A phenylalanine near the N terminus is the only aromatic residue at this site on acyl carrier protein from Bacillota, where helices and neighbouring loops offer a mix of hydrophobic and polar groups. The binder is a nanobody, numbered sequentially along its chain. All structures are computed, and each change in binding reflects how a model rates the predicted interface, with nothing measured.

Target: MQDVFDQVSRIVARILRVEESRVRPDSRFKQDLGADSINLVEIAMAIEQEFDITLEDEEVANITTVDAAVSYILRRT

Starting nanobody: QVQLVESGGGSVQAGGSLRLSCVASGDTLGISLVGWFRQAPGKEREGVAALWIVSLYTYYADSVKGRFTVSLDNAKNTVYLQMNSLKPEDTALYYCAAGDPNASGSLDPSQYAYWGQGTQVTVSA

The two are predicted to dock like this:
């Protein structure tokens, strides 16, 4: 469970070019970490590859924080 | 629906310790965040401590850092608040609250959907 948070945090930090320590469960991708729409696509693709899952567009639309992404992954794996 | 029940409140003298418990029951699968809040008479409810269940990140109000510790016992569906070095200004009704993964302020009461009834903590000088 914590492993998934750490893996997502590394993906997010790498793609957004922020320190991993800035990535918190309540961090919002856009408002807090500065992601644009291209960054969000890159993060989604990296998550699909890392966890061997498919991200459904309707459910992804409701994912605004890092912990929401982690929770979604845990339900799908 | 989620039910939260606090316990462990009481009266202690300044410098003493108490441990509060928050037991969650019902449909807990959507709960990612548990927070402790307090409200003294005539004051606004304020965040004290919070714990993110998956990542285990913790957050504390500045006024309690180093004195209070939040922890989780997964086996019992219970979150604890260990309160050490208590002061008279810690006197308040303490609430346990739960939030979902999209909460964006760990100590912000508006981000919490489920609330317990509260347990009173009284600290005498």

Edits are always in the nanobody, and each trial is compared with the parent, the best design so far.

## Trial 1

The edit is V to I at position 54, in CDR2, where valine rests against target M1 and L74. It is predicted to improve binding and is carried forward. Isoleucine also reaches target V70 and S71, and the backbone of binder S55 gains a hydrogen bond to target Q2. The extra carbon probably fills this largely hydrophobic patch better.

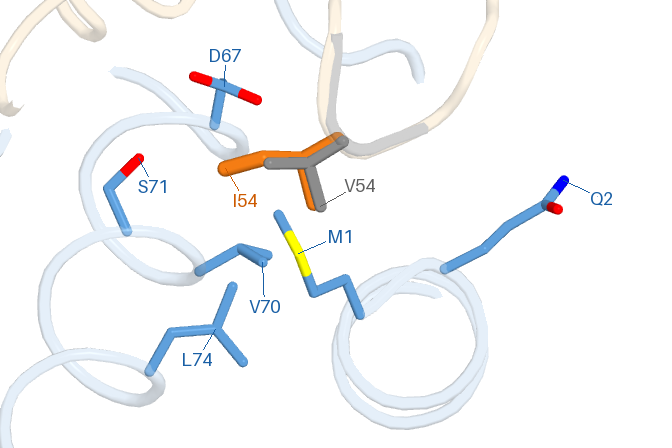
V to I at position 54 by target M1, V70, S71 and L74, with the old side chain gray, the new orange and the target blue. These views use one predicted model apiece and draw its polar contacts as dashes; the text counts only contacts that most of the models share.

## Trial 2

CDR3 takes P to T at position 101 and A to N at position 103. Proline hydrogen-bonds through its backbone to target T65 and touches A68 and S71, while alanine grazes D26 and T65. The pair is predicted to impair binding severely, leaving no reliable docking. Either edit could disturb the loop's shape.

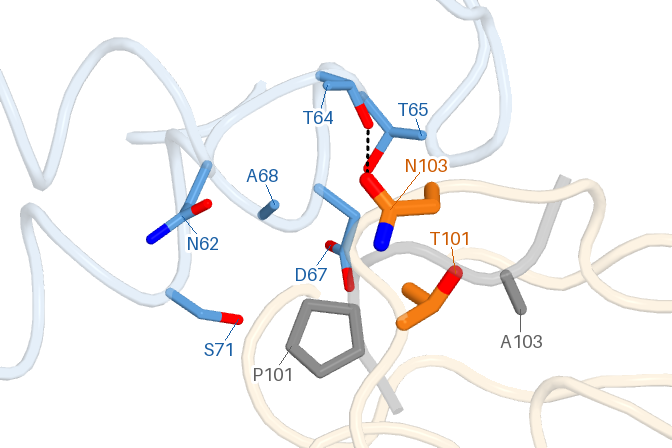
P to T at position 101 and A to N at position 103, near target T65, A68 and S71.

## Trial 3

S to G at position 55 changes a serine that touches target F5 and makes a backbone hydrogen bond to Q2. This is predicted to be strongly deleterious, and the model cannot place the nanobody confidently. Glycine removes the side chain facing F5 and may loosen CDR2.

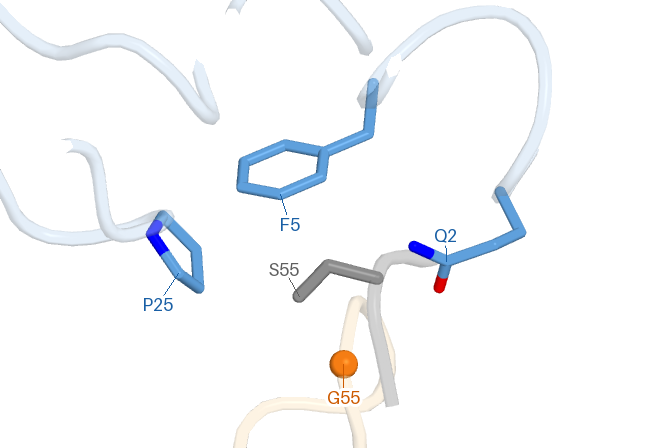
S to G at position 55, near target Q2 and F5.

## Trial 4

Here the edits are S to A at position 32, which hydrogen-bonds to target D67 and S71, and S to A at position 104, which touches R28. Predicted binding falls sharply and the docking becomes uncertain. Losing the hydroxyl at 32 is a plausible cause, though the edits are not separated.

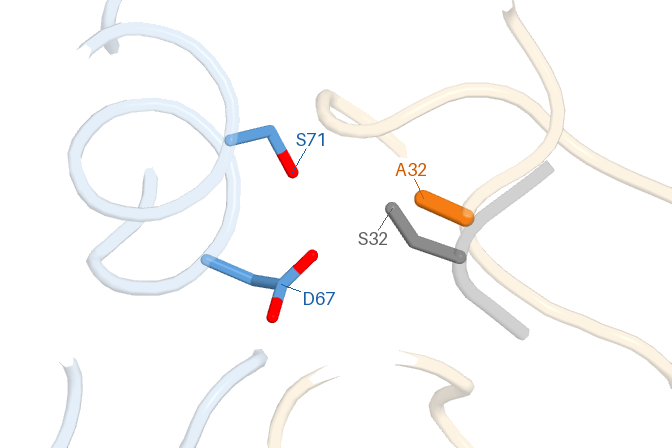
S to A at position 32, near target D67 and S71.

## Trial 5

S to T at position 32 comes with S to P at position 55. The first serine bonds to target D67 and S71, and the second meets Q2 and F5. Together they are predicted to be highly deleterious, with no dependable pose. Threonine's methyl may crowd its partners, or proline may distort CDR2.

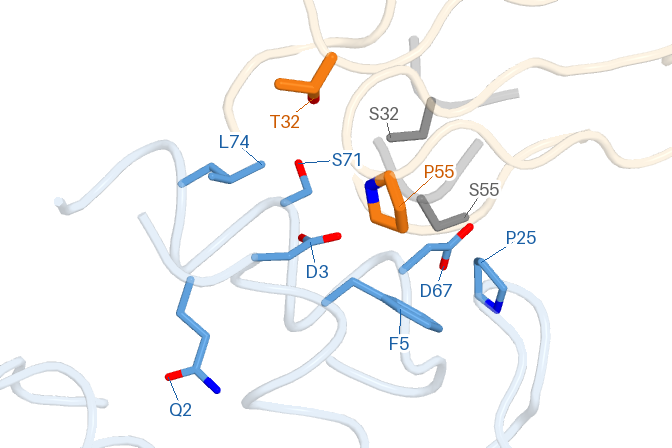
S to T at position 32 and S to P at position 55, near target Q2, F5, D67 and S71.

## Trial 6

CDR2 receives W to F at position 52 and S to T at position 55. Tryptophan lies across target P25, D26 and D67, and serine contacts Q2 and F5. A large loss of binding is predicted, and no clear arrangement emerges. The smaller ring may cover too little, or the branched threonine may fit poorly.

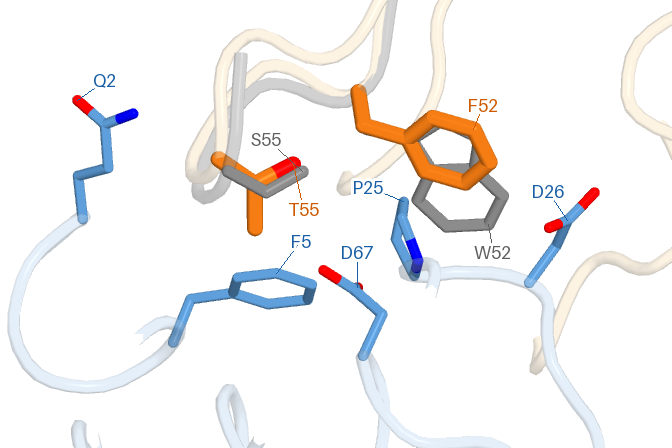
W to F at position 52 and S to T at position 55, overlaid on the parent's pose near target F5, P25 and D26.

## Trial 7

Y to F at position 59 is paired with G to S at position 105. Tyrosine touches and hydrogen-bonds to target R24 and D26, while glycine only brushes D26. The pair is predicted to impair binding greatly, and the placement is unreliable. The missing tyrosine hydroxyl or a less flexible CDR3 could be responsible.

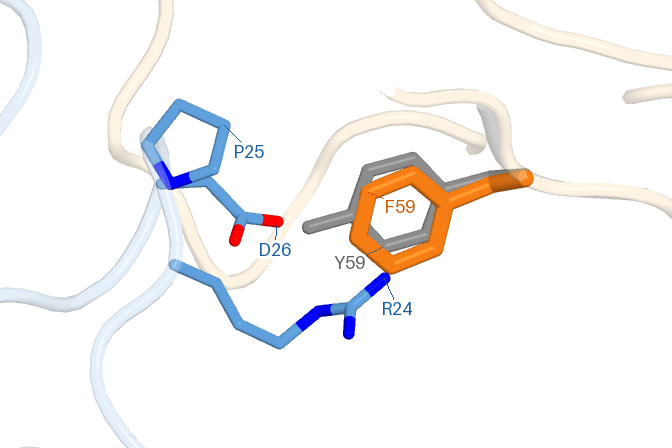
Y to F at position 59, overlaid on the parent's pose near target R24 and D26.

## Trial 8

The edits are G to W at position 30, which has no steady target contact, and L to G at position 56, which grazes target Q2. They are predicted to be beneficial, and both join the parent. Tryptophan lies against target R75, glycine makes no lasting contact, and binder S32 loses its bond to target S71. An indole beside arginine is often favorable and may explain the gain, but neither edit is tested alone.

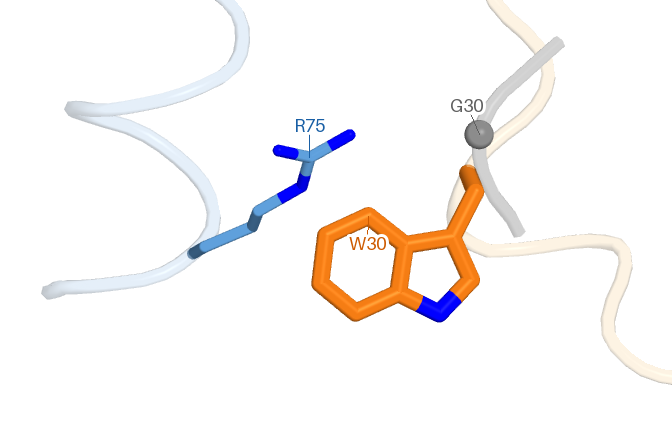
G to W at position 30, near target R75.

## Trial 9

S to H at position 104 accompanies S to P at position 106. The first serine touches target R28 and the second hydrogen-bonds to D26. The variant is predicted to be strongly deleterious and has no trustworthy pose. Proline cannot donate the bond to D26, which may matter in this version of the loop.

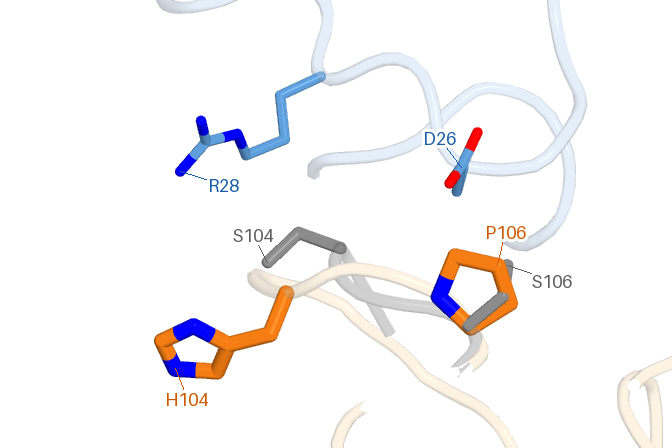
S to H at position 104 and S to P at position 106, overlaid on the parent's pose near target D26 and R28.

## Trial 10

I to V at position 31, which makes no steady target contact, comes with S to H at position 104, beside target R28. These edits are predicted to impair binding. Histidine still touches R28 and valine stays off the target, so the contacts do not explain the decline.

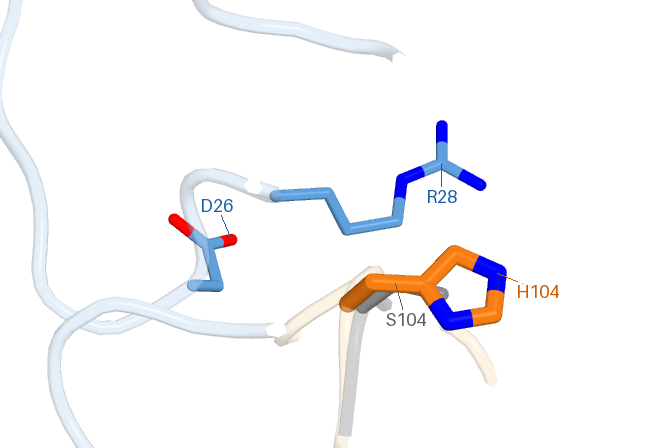
S to H at position 104, near target D26 and R28.

## Trial 11

This trial combines I to Y at position 54 with N to M at position 102. Isoleucine sits against target M1, V70, S71 and L74, while asparagine hydrogen-bonds to the backbone of N62, T64 and T65 and to the T64 side chain. Binding is predicted to be much weaker.

Tyrosine keeps M1 and L74 and forms a backbone bond with Q2, but loses V70 and S71. Methionine merely touches N62, and binder W30 gains contact with target Y72. The lost asparagine bonds are a likely cost, though tyrosine may contribute.

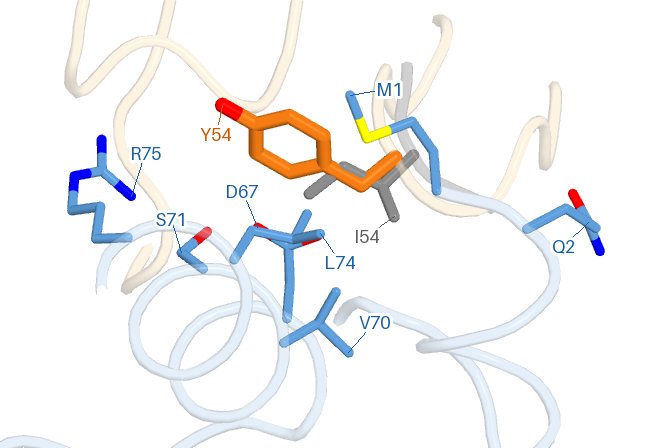
I to Y at position 54, near target M1, Q2 and L74.

## Trial 12

A to I at position 103 enlarges a residue that only skims target D26 and T65. It is predicted to impair binding severely. Isoleucine skims the same residues, but binder I54 loses target S71, while binder S32 regains its bond to S71 and binder Y59 settles against target D26. These shifts do not readily explain the loss, and the branched side chain may strain CDR3.

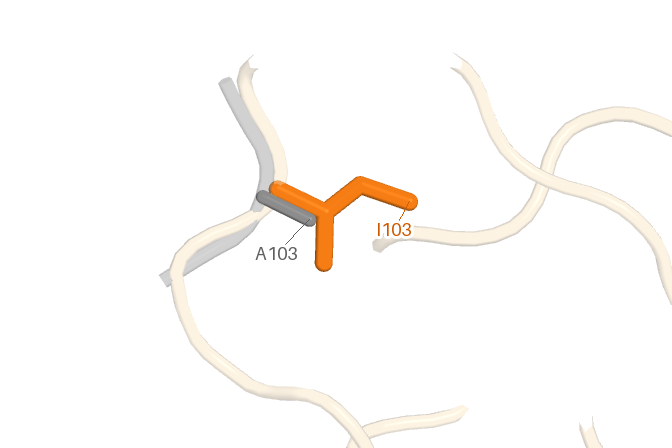
A to I at position 103, with no target residue close enough to draw.

## Trial 13

Y to F at position 57 joins N to F at position 102. Tyrosine rests on target F5, R24 and P25, and asparagine bonds to N62, T64 and T65. The combination is predicted to be highly deleterious, with uncertain docking. Phenylalanine cannot replace the amide's hydrogen bonds, although the tyrosine hydroxyl could matter too.

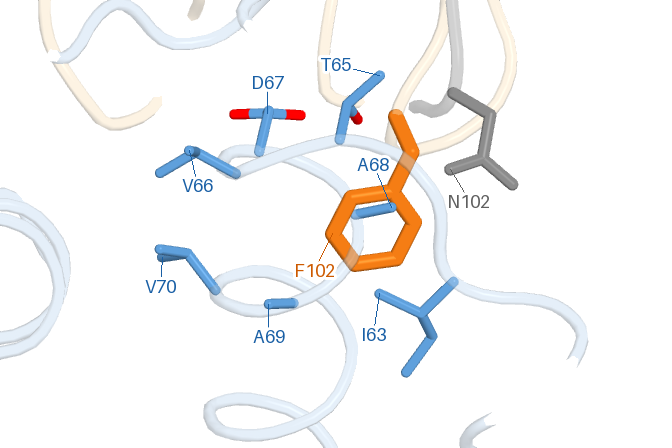
N to F at position 102, overlaid on the parent's pose near target I63 and T65.

## Trial 14

The edit is Y to Q at position 57, whose ring meets target F5, R24 and P25. Predicted binding drops steeply, and the model finds no convincing placement. A flexible, polar glutamine probably cannot supply the flat surface that suits F5 and P25.

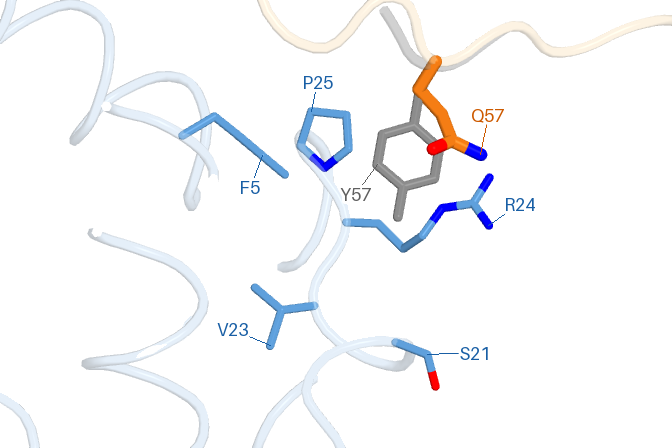
Y to Q at position 57, overlaid on the parent's pose near target F5, R24 and P25.

## Trial 15

CDR3 takes P to I at position 101 and N to Y at position 102. Proline touches target A68 and bonds through its backbone to T65, and asparagine bonds to N62, T64 and T65. The edits are predicted to impair binding greatly, leaving the pose unresolved. Bulkier residues may keep this turn from reaching the target backbone.

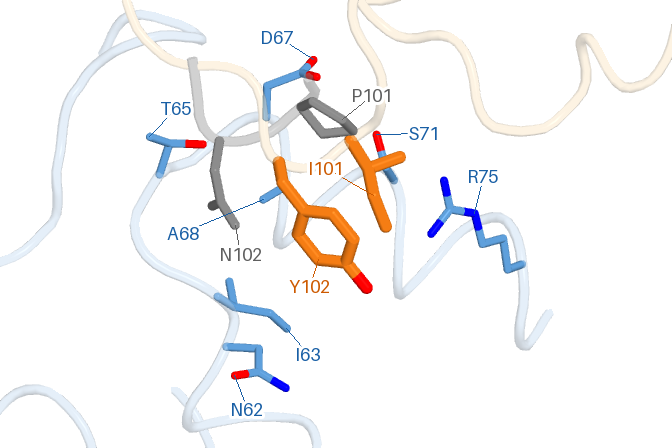
P to I at position 101 and N to Y at position 102, overlaid on the parent's pose near target N62, T65 and A68.

## Trial 16

S to H at position 104, next to target R28, is combined with G to R at position 105, which has no steady target contact. The pair is predicted to improve binding and is kept.

Histidine now hydrogen-bonds to R28 as well as touching it, while the new arginine stays clear of the target. Binder S32 regains its bond to target S71, and binder Y59 and S106 lose theirs to D26. Since H104 also appears in trials 9 and 10, its value seems to depend on its neighbours, and R105 may reshape the loop.

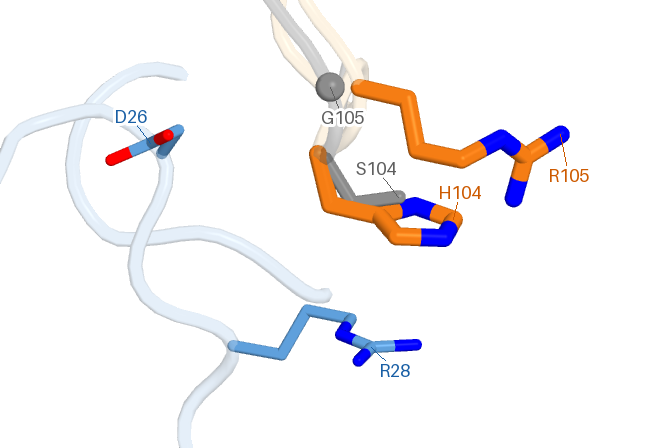
S to H at position 104 and G to R at position 105, near target D26 and R28.

## Trial 17

S to A at position 32 is paired with Y to K at position 57. Serine bonds to target D67 and S71, and tyrosine covers F5, R24 and P25. The result is predicted to be strongly deleterious, without a reliable pose. Either the lost hydroxyl or the exchange of a ring for a positive charge near R24 could account for it.

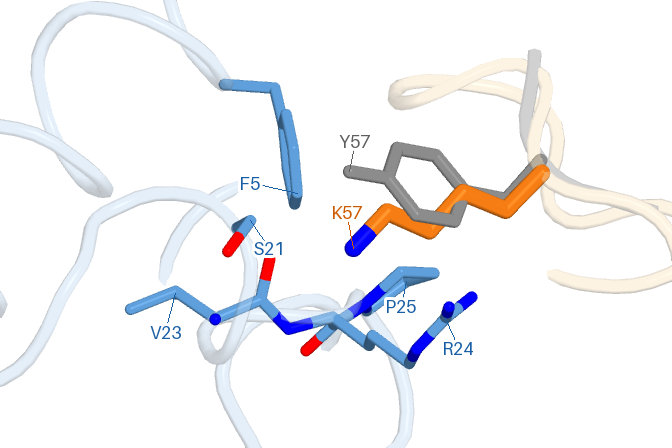
Y to K at position 57, overlaid on the parent's pose near target F5, R24 and P25.

## Trial 18

The edits are V to I at position 34 and S to P at position 106, and neither old residue has a steady target contact. They are predicted to be beneficial and pass into the parent. Isoleucine stays off the target, proline brushes target D26, and binder S55 loses a contact with target P25.

The contacts do not explain the gain, which may come from internal packing or a stiffer loop. Unlike in trial 9, S106 has no bond to D26 left to lose.

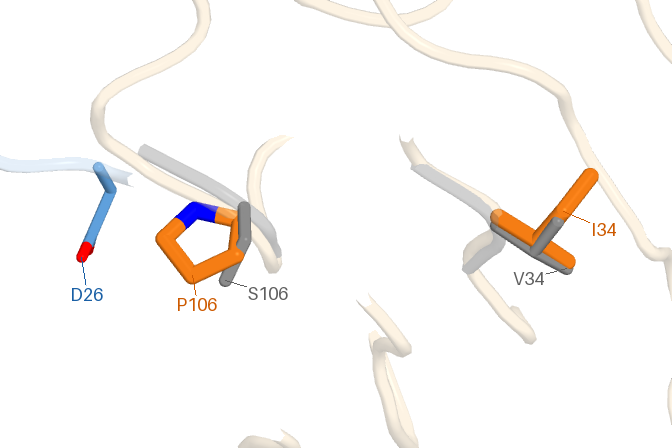
V to I at position 34 and S to P at position 106, with target D26.

## Trial 19

P to T at position 101 replaces a proline that touches target A68 and bonds through its backbone to T65. The edit is predicted to impair binding severely. Threonine keeps A68, but the T65 bond disappears, as does the bond from binder S32 to target S71. Proline's ring probably holds the backbone in position.

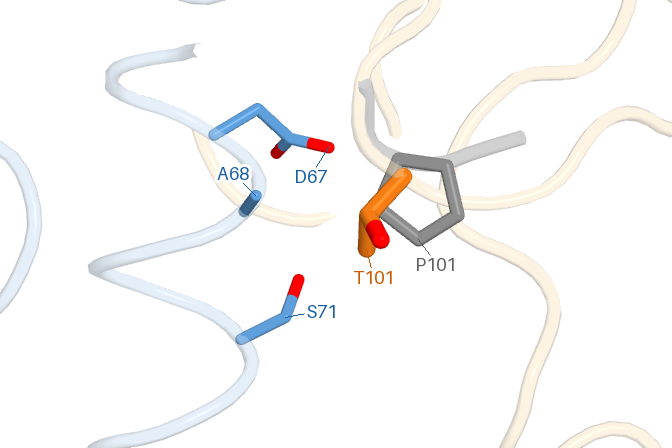
P to T at position 101, near target D67, A68 and S71.

## What the predictions favor

The best design comes from trial 18 and carries W30, I34, I54, G56, H104, R105 and P106. It is predicted to bind far better than the start, with a confidently modelled interface.

Final nanobody: QVQLVESGGGSVQAGGSLRLSCVASGDTLWISLIGWFRQAPGKEREGVAALWIISGYTYYADSVKGRFTVSLDNAKNTVYLQMNSLKPEDTALYYCAAGDPNAHRPLDPSQYAYWGQGTQVTVSA

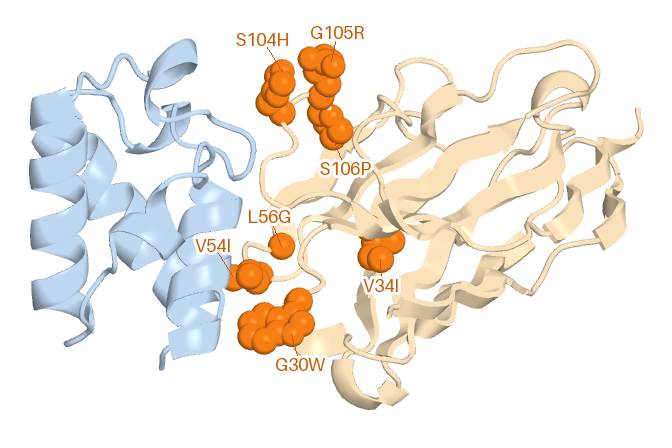
The final complex, with the target pale blue, the nanobody pale orange and the changed side chains as orange spheres.

Single edits give the clearest guidance. The predictions favor isoleucine at binder position 54 for the patch around target M1, V70 and L74, serine at 55 and tyrosine at 57 against target F5, and proline at 101 for the backbone bond to target T65. They also favor a small residue at 103.

Paired edits suggest, less firmly, keeping binder S32 for target D67 and S71, W52 over target P25 and D26, and N102 for the target backbone at N62, T64 and T65. At the edges, binder W30 suits target R75, and binder H104 suits target R28 when accompanied by R105.

The predictions argue against glycine at 55, losing the ring at 57, replacing proline at 101, and adding bulk at 102 or 103. They favor close hydrophobic and aromatic packing from CDR2, with small, well-placed hydrogen-bonding side chains from CDR1 and CDR3.